A lone tryptophan sits among the glutamates on the strands of this target, a bacterial OB domain-containing protein. The site also takes in a loop with two consecutive prolines, and the binder is an antibody Fv.

Target sequence: MLLEGEISEINTPPNKADQFRELSIWIPETEEHVELTCFMHEVQKAGLEEGSKISIKIEKKFDIDSLTRDLLKPQ

Starting design: VH: EVQLVESGGGLVQPKGSLKLSCATSGFTFSDYKMHWVRQAPGKDLEWVARILISKHGGATYYAASVKDRITISRDDSQSMLYLEMNSLRSEDTAMYYCVRMSHVGIQYYLDFWGQGTTLTVSS VL: EIQMTQTTSSLSASLGDRVTISCRASQDVGGDVNWYQQQPDGAVKLLIYYASNLHSGVPSRFSGSGSGTDYSLTITNLEQEDIATYFCQQKNSNTYTFGGGTKLEIK

Structure prediction before any mutation:
């Protein structure tokens, strides 16, 4: 699942200013803000700022233990 | 030339209501986040509220001391910023500044301030 | 909430002097500190943003420095127009916090 958004604000979290930044991301399709905490160095490396267009990708991860249990089920 | 001109201040009774206005010119108003900042007589500057640009839903944020009594709003077609205040208290007596926020990269700052309008809540 | 402390509430200095105004944050703010000048008539303008960047149109005799929790504004070659109160400011997600101000008077 892919959500398209635009960064509306980048904030400094309390207590962790040298490590993290908080991204506020406006999602026009759902008319809401998504709040994400990112490493400061990743924000700087990617050149993220207010107005940056971004995508949020949500993927279901496979549960290896669940798959293993299914293969080992008594028949 | 960037200009911010506040108006609508005056004398009001406790528990009364007032709406402050800020007329802006000299910049594309719809591109900028806006703030209200106040200063009680002889006191420190105190941030009151901010509003994001309409492109980002016009989201509003408030200081805890004024939350639920104050509404910030904007009219991009008229280049106007507003502050509606209800249930006024004596501690709301202050000079109120209309303020523009700019950024460079991830660095935010309040780059232009109006001259202010005075609200006095009678005792 | 991050608190910004300016322990010196007022300073007196002579024209041509160099003064330094200090500001301490209650937590490490990563250089996210701005400085504002408030004139006696109440007019406010930005001087310095992000600890050390000089805002457009501000005289080069103003400079800012600092890191972590400790920040300062330095004014060299003081002029009469520098009579003002100086505020540091920091923000986080939902809160903007100003220091208590340092009033500068010129003898």
């Amino acid at each position: 699942m892919l959500l398209e958004g635009e960064i509306s604000e980048i904030n400094t979290p309390p207590n962790k200013a040298d490590q993290f930044r908080e991204l506020s991301i406006w999602i026009p399709e759902t008319e809401e803000h998504v709040e994400l905490t990112c490493f400061m160095h990743e924000v700087q490396k990617a050149g993220l700022e207010e107005g940056s267009k971004i995508s949020i990708k949500i993927e279901k991860k496979f549960d290896i233990d669940s798959l293993t249990r299914d293969l080992l089920k008594p028949q | 030339e960037v200009q911010l001109v506040e108006s609508g201040g005056g004398l009001v009774q406790p528990k009364g209501s007032l709406k402050l206005s800020c007329a802006t010119s000299g910049f594309t108003f719809s591109d900028y986040k806006m703030h209200w900042v106040r200063q009680a007589p002889g006191k420190d500057l105190e941030w009151v509220a901010r509003i994001l640009i309409s492109k980002h839903g016009g989201a509003t944020y408030y200081a805890a001391s004024v939350k639920d009594r104050i509404t910030i709003s904007r009219d991009d077609s008229q280049s106007m910023l507003y502050l509606e205040m209800n249930s006024l208290r004596s501690e709301d007596t202050a000079m109120y500044y209309c303020v523009r926020m700019s950024h460079v990269g991830i660095q935010y700052y309040l780059d232009f301030w109006g001259q202010g309008t005075t609200l006095t809540v009678s005792s | 909430e991050i608190q910004m402390t300016q322990t010196t509430s007022s300073l007196s200095a002579s024209l041509g002097d160099r003064v330094t105004i200090s500001c301490r944050a209650s937590q490490d703010v990563g250089g996210d500190v701005n400085w504002y000048q408030q004139q006696p008539d109440g007019a406010v303008k930005l001087l310095i943003y992000y600890a050390s960047n000089l805002h457009s149109g501000v005289p080069s005799r103003f400079s800012g420095s600092g890191s972590g929790t400790d920040y300062s504004l330095t004014i060299t070659n003081l002029e009469q127009e520098d009579i003002a109160t100086y505020f540091c400011q920091q923000k986080n997600s939902n809160t903007y916090t100003f220091g208590g101000g340092t009033k500068l008077e010129i003898k």

All structures and effects described here are predictions from a structural model, plausible but never measured. Numbering runs sequentially along each chain, with no antibody scheme. Each step is compared with the incumbent, the best design so far, and only improvements are carried forward.

## Step 1: Heavy-chain 33

Problem: Is heavy-chain Lys33 to Arg a gain-of-affinity substitution?

Solution: No, it reduces predicted affinity. Both side chains hydrogen-bond to the backbone of target Ser8 and form salt bridges with target Glu9 and Glu50. Arginine adds packing against Glu9, but heavy-chain His56 loses its packing with target Glu6, and light-chain Asp32 its hydrogen bond to target Thr12. The bulkier cation may disturb the wider fit.

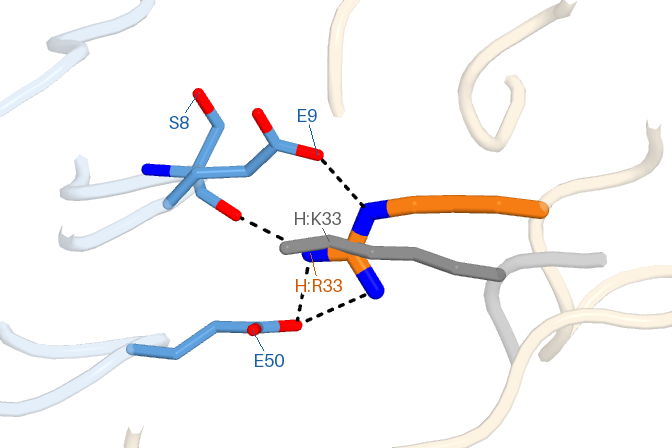
Heavy-chain Lys33 to Arg, with the old side chain gray, the new one orange, and target Ser8, Glu9 and Glu50 blue. In every panel, a dashed line is a polar contact in that particular model; some don't hold up in repeat predictions, and the text doesn't count them.

## Step 2: Heavy-chain 105

Problem: If you try heavy-chain Gly105 to Ser, what outcome do you anticipate?

Solution: Essentially no change in predicted binding. Like glycine, serine only grazes target Glu49, and its hydroxyl finds no partner on the target.

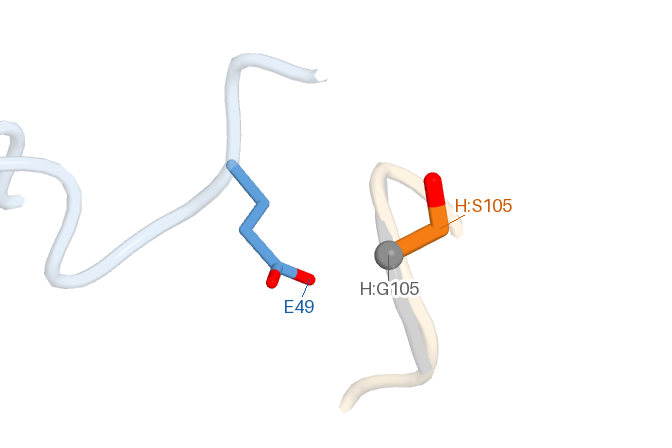
Heavy-chain Gly105 to Ser, beside target Glu49.

## Step 3: Changes in both chains

Problem: Label this variant as gain, loss or neutral: heavy-chain Lys55 to Leu, heavy-chain Gly105 to Ser and light-chain Val29 to Ile.

Solution: Neutral, as modelled. Leucine gives up lysine's salt bridge and packing with target Glu6 but keeps the backbone hydrogen bond to target Trp26. The serine and isoleucine hardly reach the target. New contacts elsewhere, including a backbone hydrogen bond between light-chain Ser93 and target Thr12, may offset any cost.

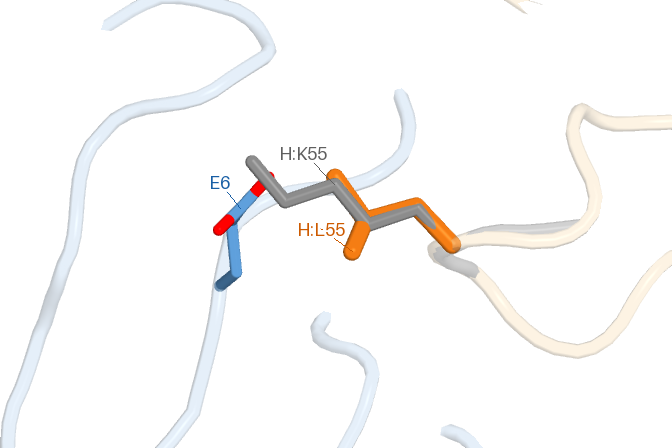
Heavy-chain Lys55 to Leu, beside target Glu6.

## Step 4: CDR-H3 and CDR-L1

Problem: Tighter or looser binding after heavy-chain Tyr108 to Ala, light-chain Gln27 to Tyr and light-chain Gly30 to Arg?

Solution: Looser, by prediction. Alanine loses Tyr108's packing against target Glu9 and Glu50, and its hydrogen bonds to Glu50 and the target Ile10 backbone. The new tyrosine lies against target Asn15 and Ala17 without glutamine's hydrogen bond, while the arginine reaches target Asp18 and Met40. Removing the well-connected heavy-chain ring is a plausible cause, though no change is tested alone.

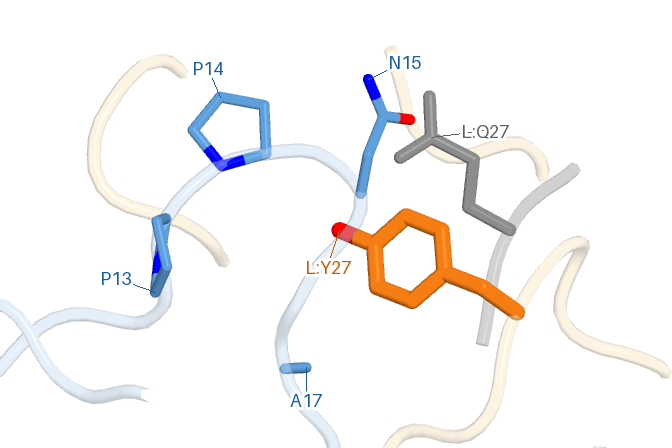
Light-chain Gln27 to Tyr, with target Pro13, Pro14, Asn15 and Ala17.

## Step 5: Light-chain 92

Problem: Is light-chain Asn92 to Val a gain-of-affinity substitution?

Solution: Yes, predicted affinity improves, and Val92 joins the incumbent. Where asparagine only brushes the target, valine packs against target Thr12 and Pro14. A compact nonpolar side chain probably suits the threonine methyl and proline ring better than an amide does. Light-chain Gln27 and Ser93 also gain hydrogen bonds to this loop's backbone.

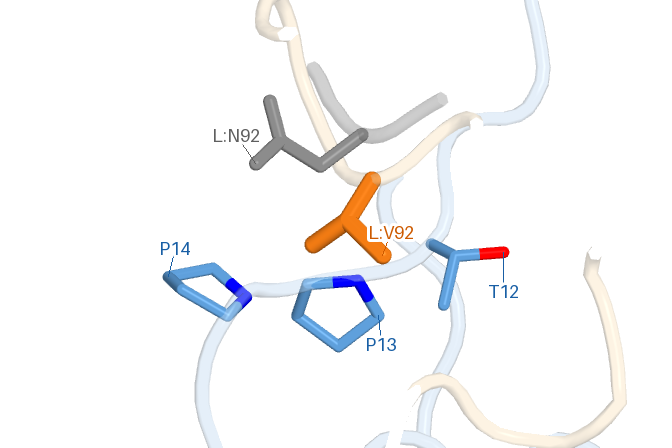
Light-chain Asn92 to Val, with target Thr12, Pro13 and Pro14.

## Step 6: Light-chain 93

Problem: What would you anticipate from light-chain Ser93 to Thr?

Solution: Essentially the same computed binding. Packing against target Pro14 is lost, but the hydrogen bond to target Thr12 survives. It joins backbone to backbone, which may explain the tolerance.

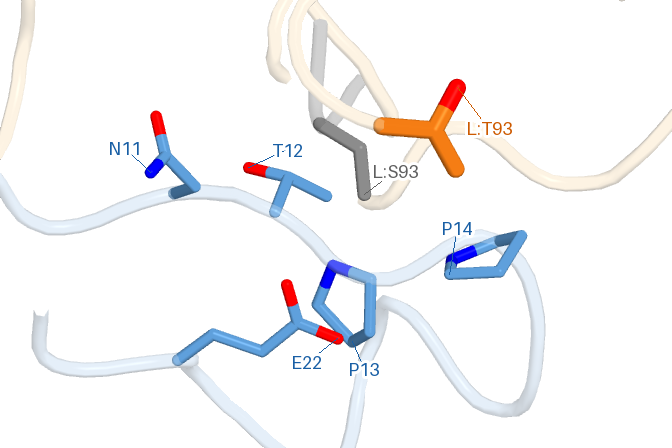
Light-chain Ser93 to Thr, with target Asn11 through Pro14 and Glu22.

## Step 7: Heavy-chain 57

Problem: Label heavy-chain Gly57 to Asn as gain, loss or neutral for binding.

Solution: Neutral, by prediction. Asparagine rests against target Trp26, which glycine scarcely reaches, but this added contact with the indole ring brings no evident benefit.

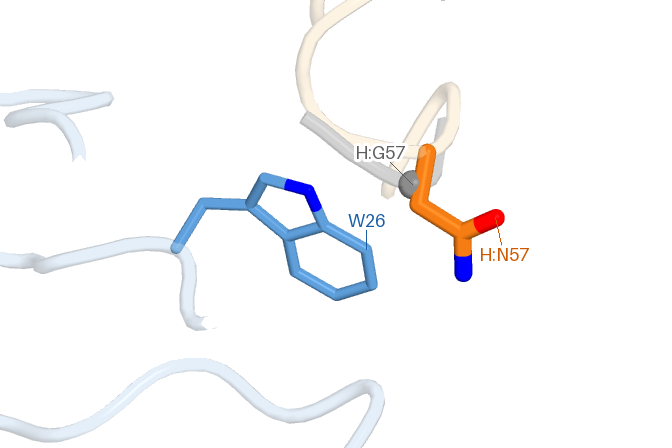
Heavy-chain Gly57 to Asn, beside target Trp26.

## Step 8: Heavy-chain 55

Problem: Tighter or looser binding after heavy-chain Lys55 to Ala?

Solution: Neither, really, in the model. Alanine loses the salt bridge and packing with target Glu6, but also removes a positive charge near target Lys53, so the effects may cancel. As with leucine, the backbone hydrogen bond to target Trp26 persists.

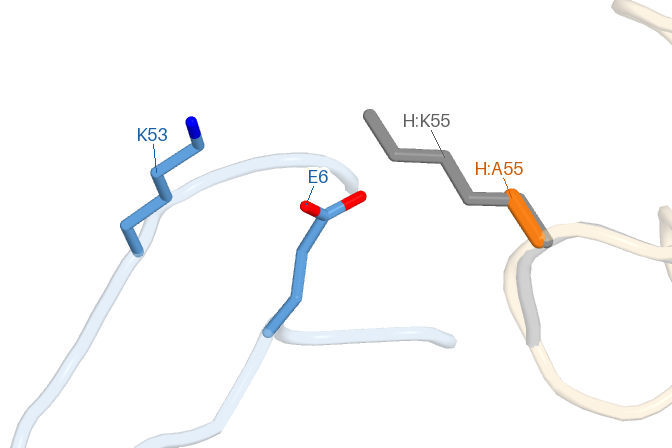
Heavy-chain Lys55 to Ala, with target Glu6 and Lys53.

## Step 9: Heavy-chain 57

Problem: Does heavy-chain Gly57 to Tyr bring a gain in affinity?

Solution: No, predicted affinity falls. Tyrosine packs against target Trp26, as asparagine does, but now heavy-chain Lys55 loses its backbone hydrogen bond to that tryptophan. The larger ring may nudge the binder's loop out of position.

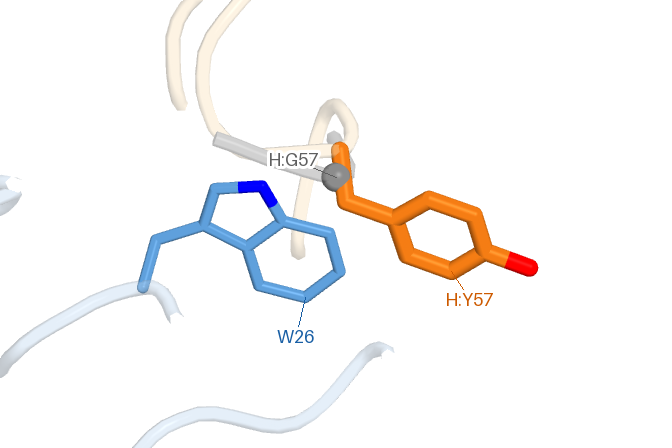
Heavy-chain Gly57 to Tyr, beside target Trp26.

## Step 10: Heavy-chain 52

Problem: If you try heavy-chain Leu52 to Glu, what happens to binding?

Solution: Essentially no change is predicted. Leucine's packing against target Glu9 gives way to a close pair of negative charges. Compensation may come from light-chain Lys91, which gains a salt bridge to Glu9, and heavy-chain Tyr108, which now packs against it.

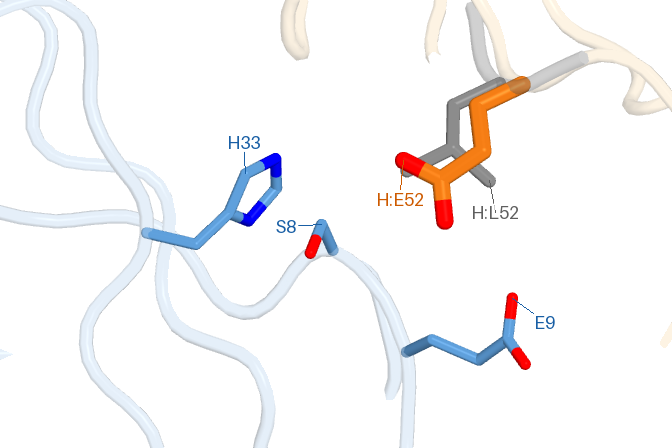
Heavy-chain Leu52 to Glu, with target Ser8, Glu9 and His33.

## Step 11: Heavy-chain 105

Problem: Is heavy-chain Gly105 to Glu best labelled gain, loss or neutral?

Solution: Neutral, as computed. Glutamate makes only glancing contact with target Glu49. The position seems too peripheral for either a hydroxyl or a negative charge to matter.

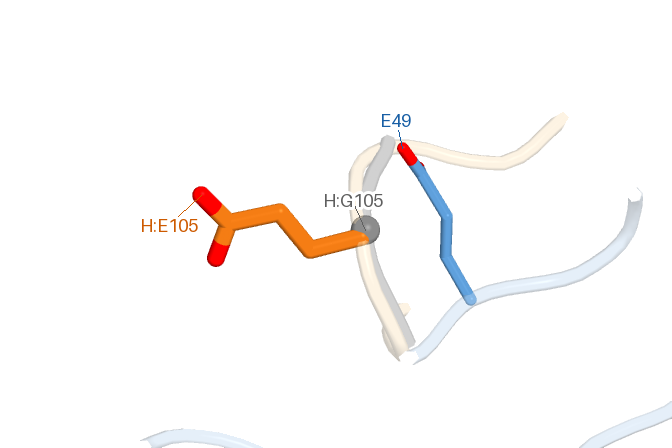
Heavy-chain Gly105 to Glu, beside target Glu49.

## Step 12: Heavy-chain 56

Problem: Tighter or looser binding after heavy-chain His56 to Thr?

Solution: Looser, the model predicts. Threonine still packs against target Ser8 and Trp26, but meets target Glu6 without histidine's hydrogen bond, perhaps because it is too short. The backbone bond from heavy-chain Lys55 to Trp26 also disappears, as in step 9.

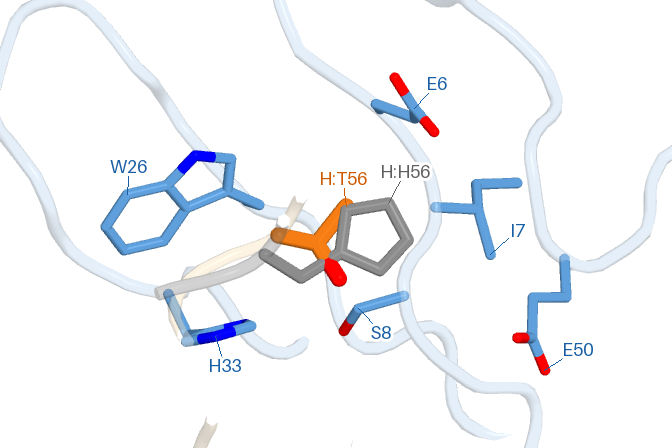
Heavy-chain His56 to Thr, with target Glu6, Ile7, Ser8, Trp26, His33 and Glu50.

## Step 13: Light-chain 93

Problem: Is light-chain Ser93 to Asp a gain-of-affinity substitution?

Solution: No, predicted affinity is unchanged. Aspartate keeps both the backbone hydrogen bond with target Thr12 and the packing against target Pro14. Again, the main chain appears to do the work here.

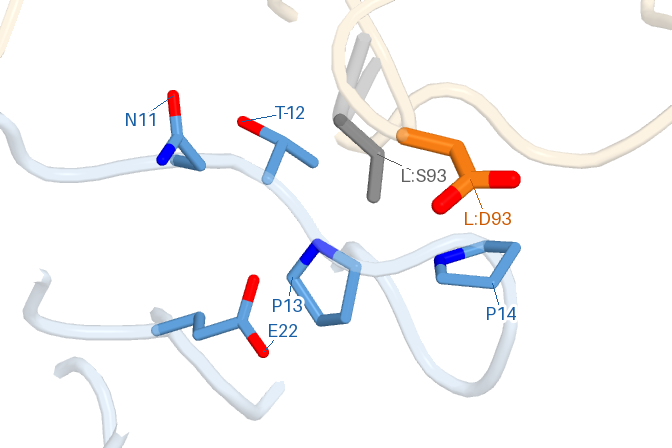
Light-chain Ser93 to Asp, with target Asn11 through Pro14 and Glu22.

## Step 14: CDR-H2 and CDR-L3

Problem: What would you anticipate from combining heavy-chain Arg50 to Lys, heavy-chain Gly58 to Ala and light-chain Asn94 to Lys?

Solution: An improvement in predicted binding, and all three enter the incumbent. Heavy-chain Lys50 preserves the salt bridge with target Glu9, while position 58 makes no lasting target contact either way. Light-chain Lys94 reaches what asparagine does not, forming a hydrogen bond to target Ser24 and a salt bridge with target Glu35. That pairing could explain the gain, but the changes are not tested separately.

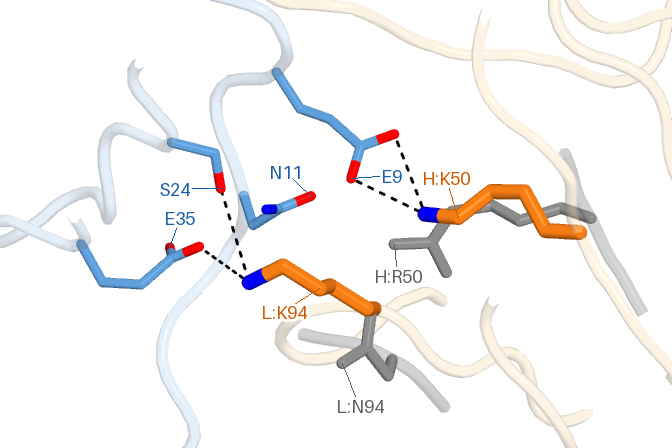
Light-chain Asn94 to Lys and heavy-chain Arg50 to Lys, with target Glu9, Asn11, Ser24 and Glu35.

## Step 15: Heavy-chain 33

Problem: On this incumbent, label heavy-chain Lys33 to Arg as gain, loss or neutral.

Solution: A large predicted loss. Arginine keeps lysine's contacts with target Ser8, Glu9 and Glu50. Heavy-chain Lys55 stops packing against target Glu6, and heavy-chain His103 gains a hydrogen bond to Glu50. The direction matches step 1, but these small shifts do not explain the size of the drop.

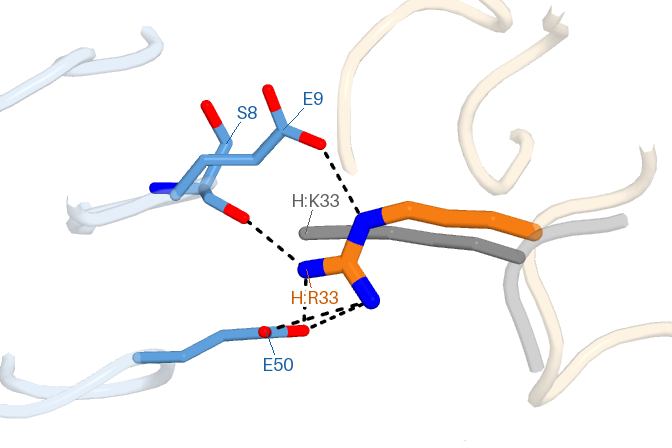
Heavy-chain Lys33 to Arg, with target Ser8, Glu9 and Glu50.

## Step 16: Heavy-chain 103

Problem: Tighter or looser binding after heavy-chain His103 to Phe?

Solution: Neither, by prediction. Both rings lie against target Glu50, suggesting that a flat surface is enough here and histidine's nitrogens are dispensable.

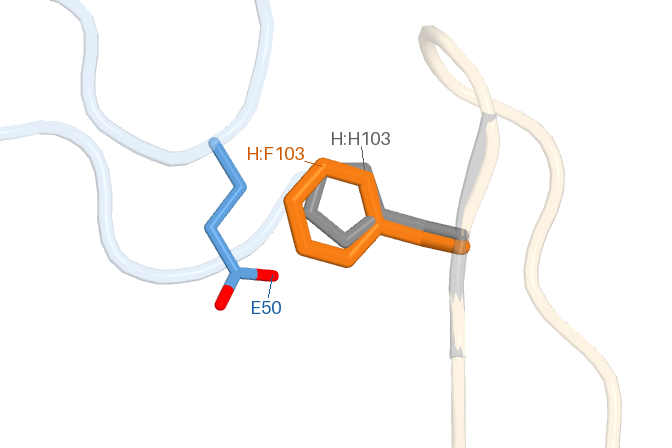
Heavy-chain His103 to Phe, beside target Glu50.

## Step 17: Light-chain 29

Problem: Is light-chain Val29 to Arg a gain-of-affinity substitution?

Solution: Yes, modelled affinity improves, and Arg29 joins the incumbent. Valine only skims target Thr12 and Ala17, whereas arginine hydrogen-bonds to the backbone of target Pro13 and Pro14. Proline backbones offer carbonyl acceptors but no donor, which probably suits a long side chain tipped with donors. Light-chain Gln27 gives up its own bond to Pro14, while light-chain Lys91 gains one to the target Ile10 backbone.

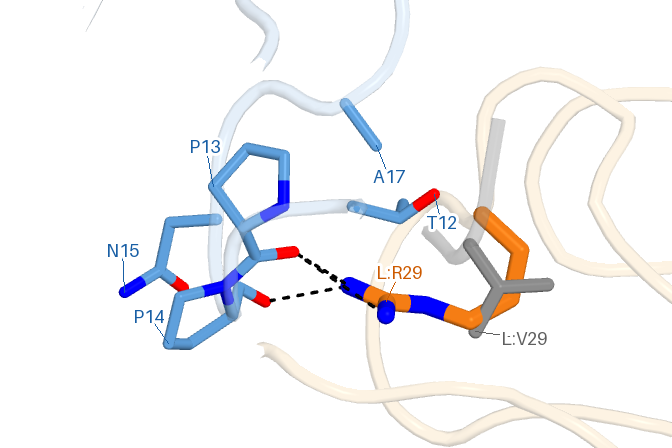
Light-chain Val29 to Arg, with target Thr12 through Asn15 and Ala17.

## Step 18: Light-chain 29

Problem: If you try light-chain Arg29 to Tyr, what outcome do you anticipate?

Solution: A steep decline in predicted binding. Tyrosine packs against target Pro14 but loses arginine's hydrogen bonds to the loop backbone. Farther off, heavy-chain His56 loses its backbone bond to target His33, and heavy-chain Ile106 its packing with target Met40, suggesting that the whole binder shifts.

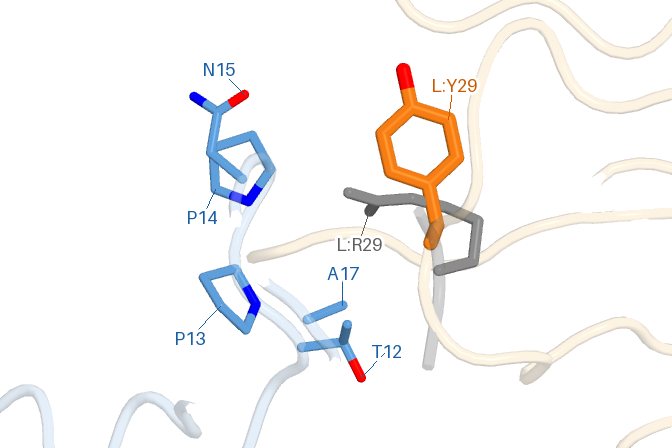
Light-chain Arg29 to Tyr, with target Thr12 through Asn15 and Ala17.

## What the target wants

The best design is the incumbent from step 17, predicted to be far better than the start. It carries heavy-chain Arg50 to Lys and Gly58 to Ala, with light-chain Val29 to Arg, Asn92 to Val and Asn94 to Lys.

Final design: VH: EVQLVESGGGLVQPKGSLKLSCATSGFTFSDYKMHWVRQAPGKDLEWVAKILISKHGAATYYAASVKDRITISRDDSQSMLYLEMNSLRSEDTAMYYCVRMSHVGIQYYLDFWGQGTTLTVSS VL: EIQMTQTTSSLSASLGDRVTISCRASQDRGGDVNWYQQQPDGAVKLLIYYASNLHSGVPSRFSGSGSGTDYSLTITNLEQEDIATYFCQQKVSKTYTFGGGTKLEIK

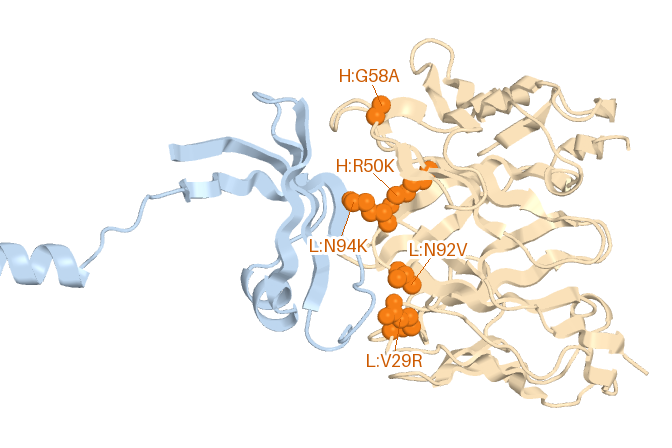
The final complex, with the target pale blue, the binder pale orange and the side chains that differ from the start as orange spheres.

The predictions favor lysines at heavy-chain 33 and 50 and light-chain 94, facing the acidic surface of target Glu9, Glu35 and Glu50. They also favor rings that both pack and hydrogen-bond: heavy-chain His56 by target Glu6 and Trp26, and probably heavy-chain Tyr108 by target Ile10 and Glu50. At the target's proline loop, they favor a compact nonpolar side chain at light-chain 92 and a long hydrogen-bond donor at light-chain 29.

Heavy-chain 52, 55, 103 and 105 and light-chain 93 tolerate the changes tried. The choices to avoid, by these predictions, are arginine at heavy-chain 33, threonine at heavy-chain 56, and tyrosine at heavy-chain 57 or light-chain 29, where added packing comes at the expense of hydrogen bonds.